# Mutating an antibody Fv against a Bradyrhizobium DUF982 protein

The target is a DUF982 domain-containing protein from Bradyrhizobium: MAIYLHLQTHGMAPKEIACITKAYEQTLRALCVKDRDDPLTELVAKTIIKFAQTGIKDPALISAQAISELEMR

The starting Fv, with heavy (HC) and light (LC) chains each numbered sequentially: VH: EVQLVESGGGLIQPGGSLRLSCAASGLRGRIPLISWVRQAPGKGLEWVSVILILGDTSYADSVKGRFTISRDNSKNTLYLQMNSLRAEDTAVYYCARLHLYTYSWGQGTLVTVSS VL: DIQMTQSPSSLSASVGDRVTITCQASQDISKNLNWYQQKPGKAPKLLIYDASKLETGVPSRFSGSGSGTDFTFTISSLQPEDIATYYCQQGVNLPLTFGQGTRLEIK

All structures and binding changes here are computed, and none has been checked by experiment.

## HC I53L + LC V92A

The interaction made by HC I53L + LC V92A is predicted to gain strength over the starting design. In CDR-H2, I53 rests against target A64 and I67, whereas leucine only grazes target A30. In CDR-L3, alanine keeps a backbone hydrogen bond to target K57 but loses valine's packing there and its bond to target D58. These thinner contacts do not explain the gain. The pair becomes the current lead.

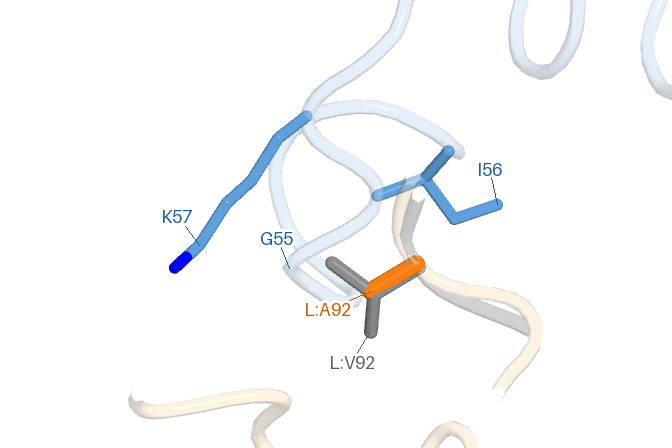
LC V92A near target G55, I56 and K57, with the old side chain gray, the new one orange and the target blue. Each close-up shows one of several predicted models, with close polar atoms joined by dashes; only those that persist from model to model count as bonds in the text.

## HC L53M + HC L54D

The modelled effect of HC L53M + HC L54D is to weaken binding. In the current lead, HC L54 lies against target R29 and A30. Aspartate may suit that packing poorly, but the variant cannot be placed reliably, so the cause stays uncertain.

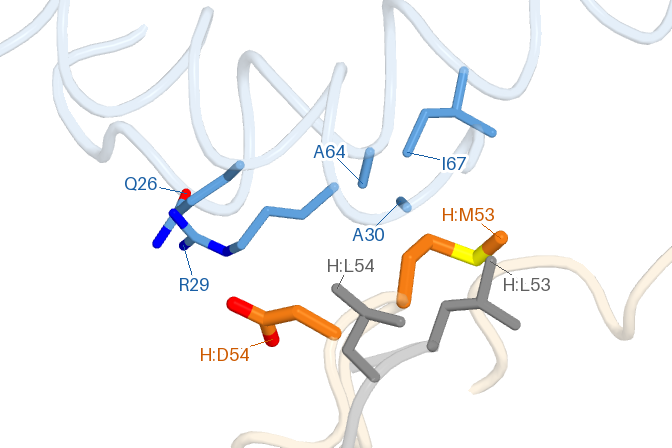
HC L53M + HC L54D with target Q26, R29, A30, A64 and I67.

## LC G91L

LC G91L is predicted to make the antibody bind far better. Glycine and leucine at this CDR-L3 position both just brush target I56 and L61. Leucine may fill space near these hydrophobic residues or stiffen the loop, though the contacts establish neither. The mutation joins the current lead.

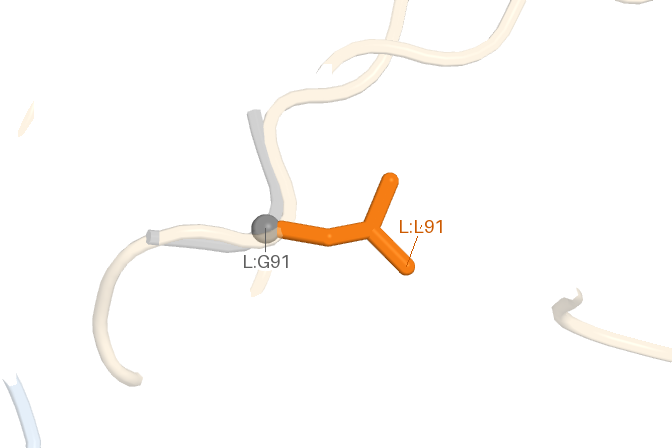
LC G91L, with no target residue near enough to draw.

## HC R30Y + LC N93T

HC R30Y + LC N93T is classed computationally as affinity-reducing. In CDR-H1, R30 forms a salt bridge with target E71 and hydrogen-bonds to the backbone of target A30; tyrosine merely skims E71. LC T93 trades packing against target K57 for a hydrogen bond to target D58. The lost charge pair is a plausible cause, although neither mutation is tested alone.

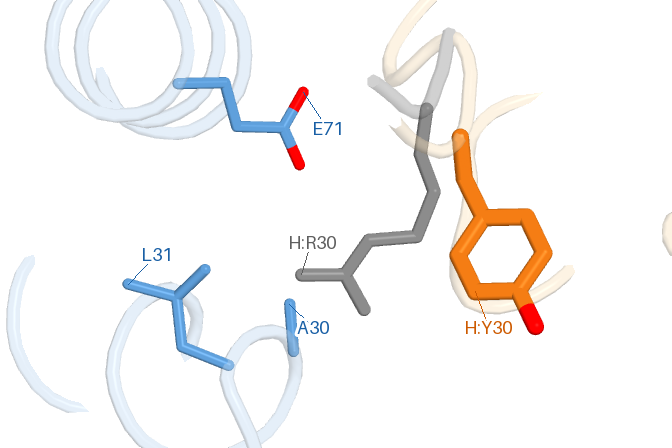
HC R30Y beside target A30, L31 and E71.

## HC Y101F

With HC Y101F, the predicted interaction keeps roughly the strength of the current lead. This CDR-H3 tyrosine lightly touches target F51 and Q65, while phenylalanine settles against F51. The hydroxyl seems dispensable, but the mutation is not carried forward.

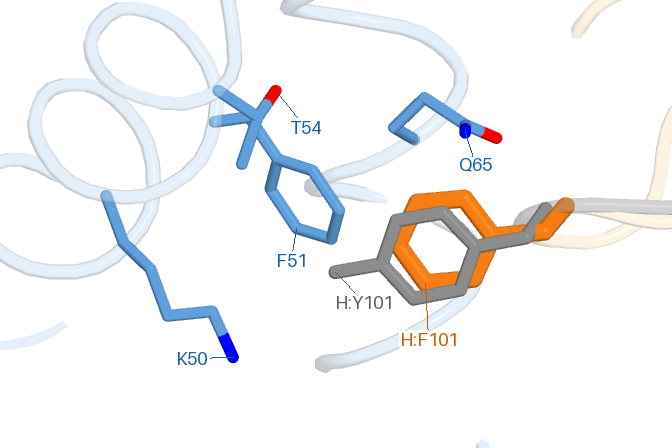
HC Y101F among target K50, F51, T54 and Q65.

## HC H99S

HC H99S is expected to weaken binding greatly. The CDR-H3 histidine packs against target M72, whereas serine makes only glancing contact with target Q65 and S68. Serine is probably too small to replace the ring's surface against the methionine.

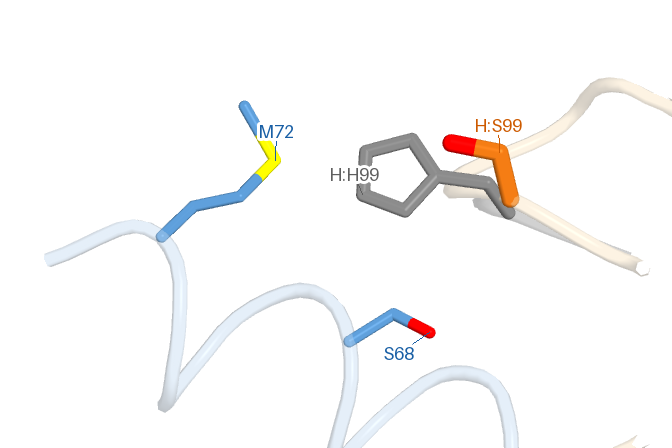
HC H99S near target S68 and M72.

## HC L100T

HC L100T makes the antibody bind worse in the prediction. The backbone hydrogen bond to target Q65 survives, but leucine's packing against target S68, E69 and M72 disappears. A longer, nonpolar side chain appears to cover this helix surface better.

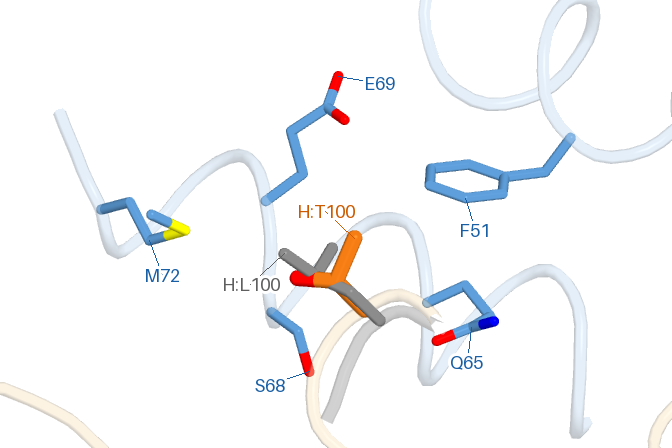
HC L100T with target F51, Q65, S68, E69 and M72.

## HC R28K + LC K31R

HC R28K + LC K31R is predicted to be about affinity-neutral. Neither original residue holds a steady target contact, and afterward only HC K28 grazes target E71. Both swaps preserve charge at the periphery, which may be why they matter little. Neither is kept.

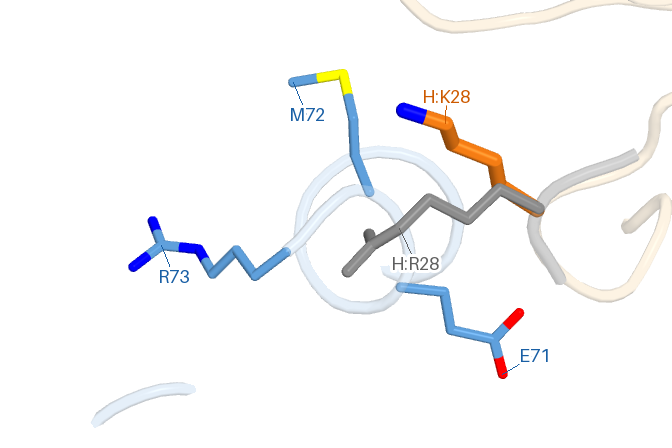
HC R28K near target E71, M72 and R73.

## HC L53I + HC Y101F

The modelled interaction of HC L53I + HC Y101F is about as strong as the current lead's. The restored isoleucine meets target I67, and phenylalanine again meets target F51, yet the closer packing brings no clear benefit. This hints that LC V92A mattered in the earlier pair, without isolating it. The current lead stands.

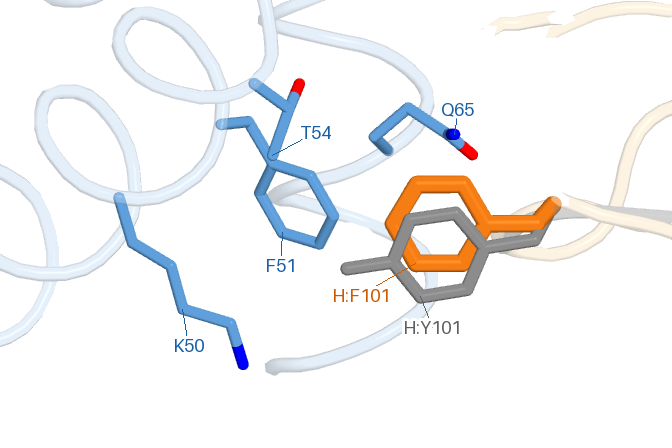
HC Y101F beside target K50, F51, T54 and Q65.

## HC L54R + LC L91T

The computed effect of HC L54R + LC L91T is much weaker binding. Arginine retains packing against target R29 and A30 and hydrogen-bonds to the R29 backbone, but brings two positive charges together. LC T91, like leucine, only brushes target I56 and L61. Charge repulsion and removal of the beneficial LC leucine may both contribute.

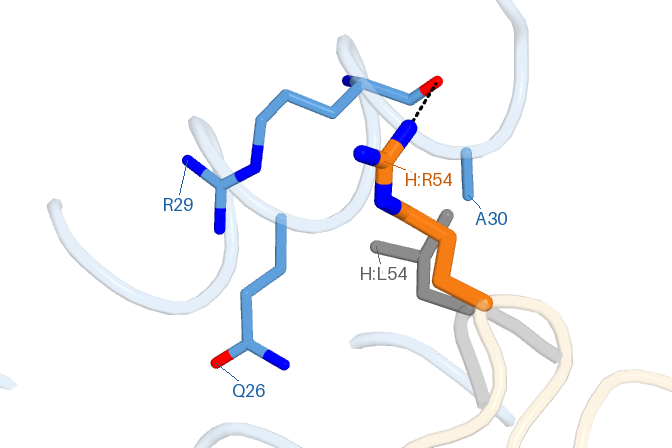
HC L54R with target Q26, R29 and A30.

## HC R28I + LC L96D

HC R28I + LC L96D is predicted to make the antibody bind far worse. HC position 28 has no stable contact either way. LC L96 sits against target L61, which aspartate scarcely reaches. Placing a charge beside that hydrophobic residue is the likelier cost, despite a new backbone hydrogen bond from LC L94 to target D58.

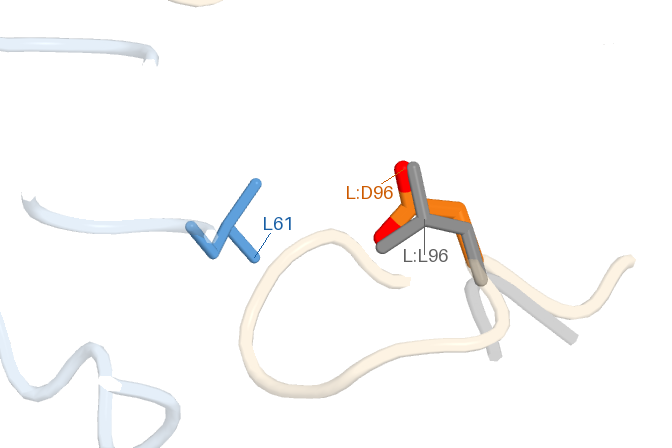
LC L96D beside target L61.

## HC L53F + LC D28L

HC L53F + LC D28L is computed to be strongly affinity-reducing. Phenylalanine gains packing against target I67 while HC P32 loses it, so the ring may crowd its neighbor. LC L28 preserves the backbone hydrogen bond to target K57 but removes a negative charge near that lysine. Either mutation could be responsible.

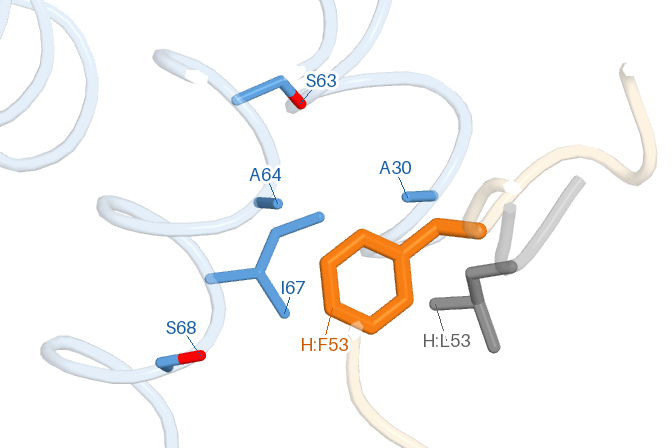
HC L53F among target A30, S63, A64, I67 and S68.

## HC Y101D

With HC Y101D, the predicted interaction loses strength against the current lead. Aspartate keeps a faint contact with target Q65 but none with target F51. Since phenylalanine is tolerated here, an aromatic ring beside F51 seems to be the useful feature.

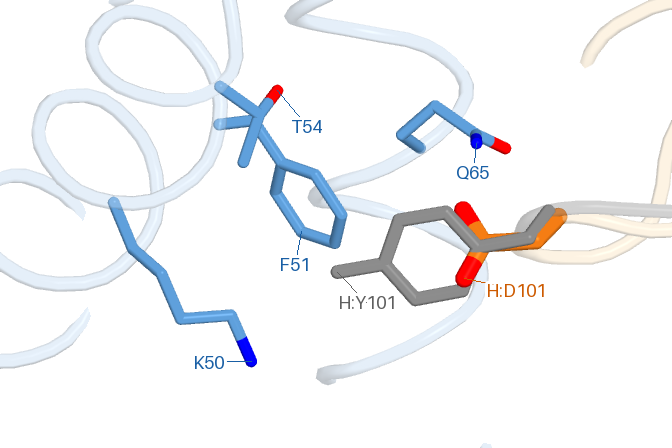
HC Y101D near target K50, F51, T54 and Q65.

## HC L100T + LC L94G

HC L100T + LC L94G is expected to weaken binding sharply. Threonine here packs against target F51, S68 and E69 but misses M72. Glycine gives up leucine's packing against target D58 and L61 for a backbone hydrogen bond to D58, and LC D28 loses its bond to target K57. The drop exceeds that of HC L100T alone, suggesting that LC L94 matters too.

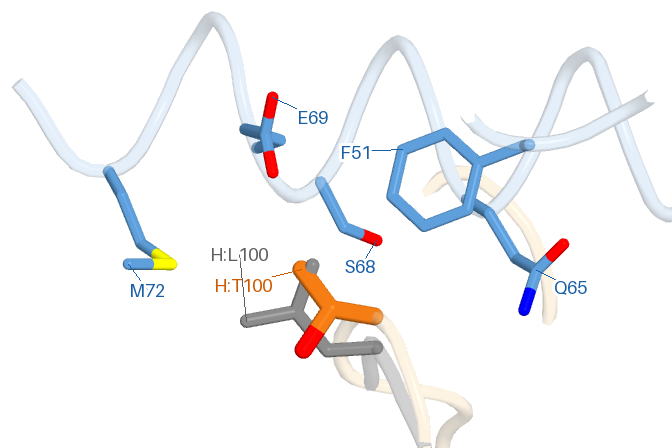
HC L100T beside target F51, Q65, S68, E69 and M72.

## HC L52N + HC T102K

HC L52N + HC T102K makes the antibody bind better in the model. Asparagine loses leucine's slight touch on target A60, and neither new residue contacts the target steadily. However, HC L53 now packs against target I67 and HC L54 against target Q26, while HC R30 loses its backbone hydrogen bond to target E71. The benefit may come indirectly, through a shift in CDR-H2. Both mutations enter the current lead.

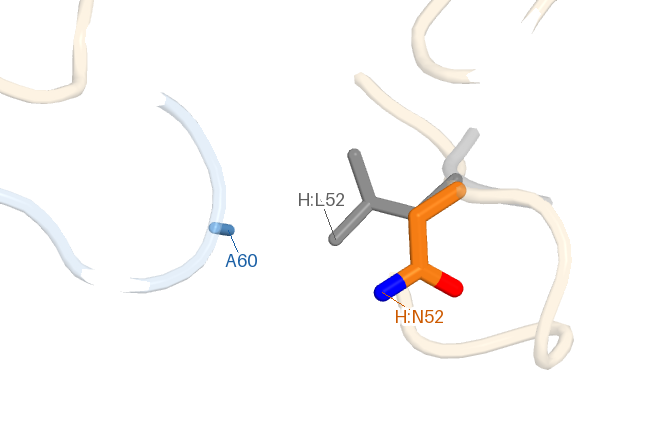
HC L52N near target A60.

## LC E55D

LC E55D is predicted to be essentially affinity-neutral. Neither acidic side chain at this CDR-L2 position engages the target consistently, so shortening it presumably changes little. Glutamate stays.

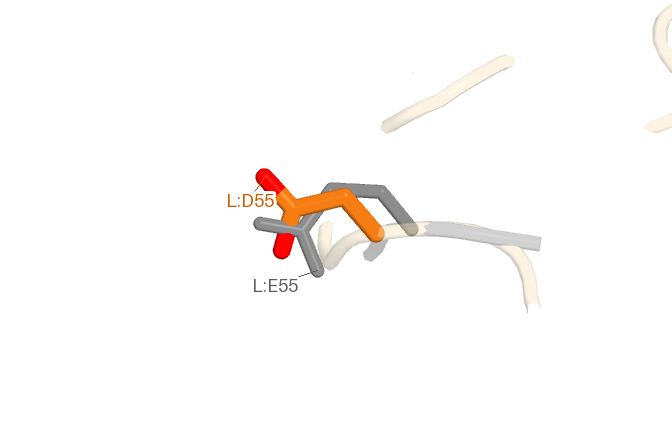
LC E55D, with no target residue within drawing range.

## HC S58Y + HC Y103V

The computed interaction of HC S58Y + HC Y103V roughly matches the current lead's in strength. Neither position has a lasting target contact before or after. HC P32 and H99 gain packing against target S68 without evident benefit, and the pair is set aside.

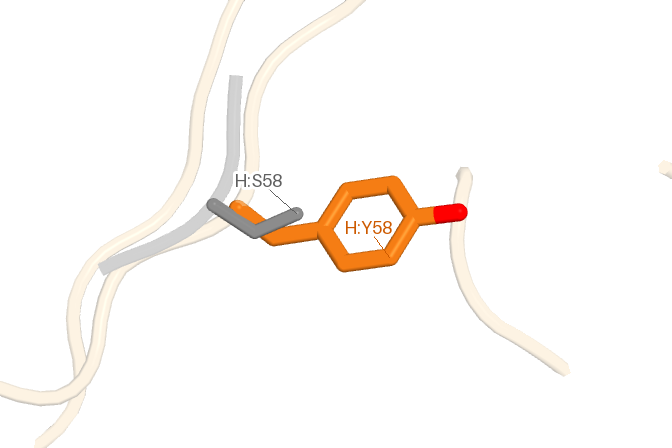
HC S58Y, with no target residue close enough to show.

## HC S58Y + LC K31R

HC S58Y + LC K31R is expected to leave binding about as it is. Tyrosine now reaches target A60, while LC R31 makes no steady contact. Covering that small alanine apparently adds little, and the current lead is unchanged.

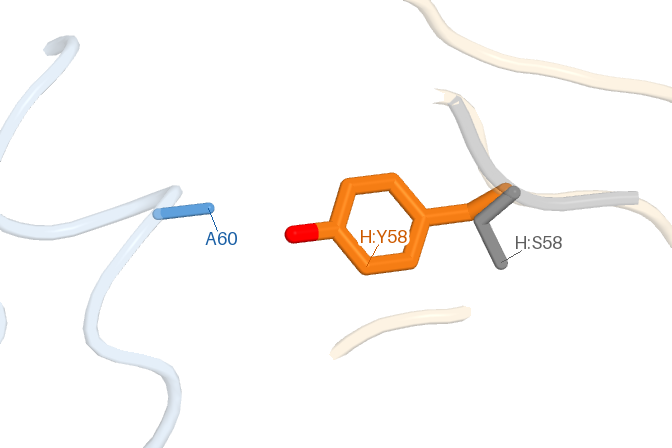
HC S58Y beside target A60.

## The resulting design

The best design carries HC L52N + HC I53L + HC T102K + LC G91L + LC V92A. It is predicted to bind far better than the starting Fv, with moderate confidence in the modelled interface.

Its sequence: VH: EVQLVESGGGLIQPGGSLRLSCAASGLRGRIPLISWVRQAPGKGLEWVSVINLLGDTSYADSVKGRFTISRDNSKNTLYLQMNSLRAEDTAVYYCARLHLYKYSWGQGTLVTVSS VL: DIQMTQSPSSLSASVGDRVTITCQASQDISKNLNWYQQKPGKAPKLLIYDASKLETGVPSRFSGSGSGTDFTFTISSLQPEDIATYYCQQLANLPLTFGQGTRLEIK

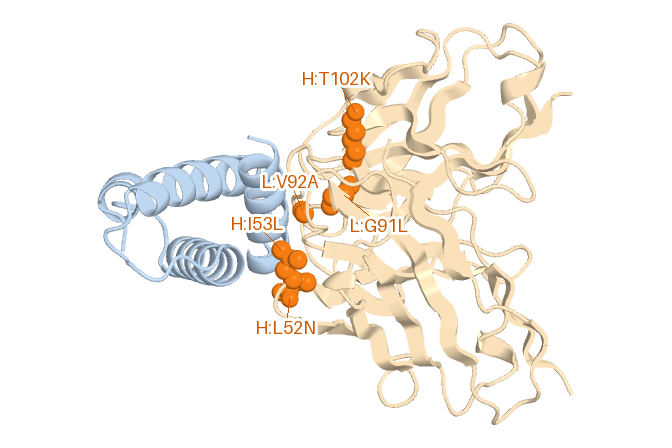
The whole final complex, with the target pale blue, the binder pale orange and the mutated side chains as orange spheres.

## What this target wants from a binder

The predictions favor nonpolar packing along the target's helices: HC L54 against target Q26, R29 and A30, HC L100 against target S68, E69 and M72, and LC L94 and L96 against target L61. They favor tyrosine or phenylalanine at HC 101, beside target F51. Leucine at LC 91 gives the clearest single gain despite little direct contact. Histidine is strongly preferred to serine at HC 99, although its packing against target M72 is not evident in the final model.

The favored polar contacts are the salt bridge from HC R30 to target E71 and backbone hydrogen bonds from LC D28 and A92 to target K57. LC S30 and N32 also bond to the backbone of target T54, but are never varied.

The predictions argue against shrinking the packing residues or replacing them with aspartate. Positive charge beside target R29 and a bulky ring at HC 53 also look unfavorable, though these lessons, like all those drawn from paired mutations, remain tentative.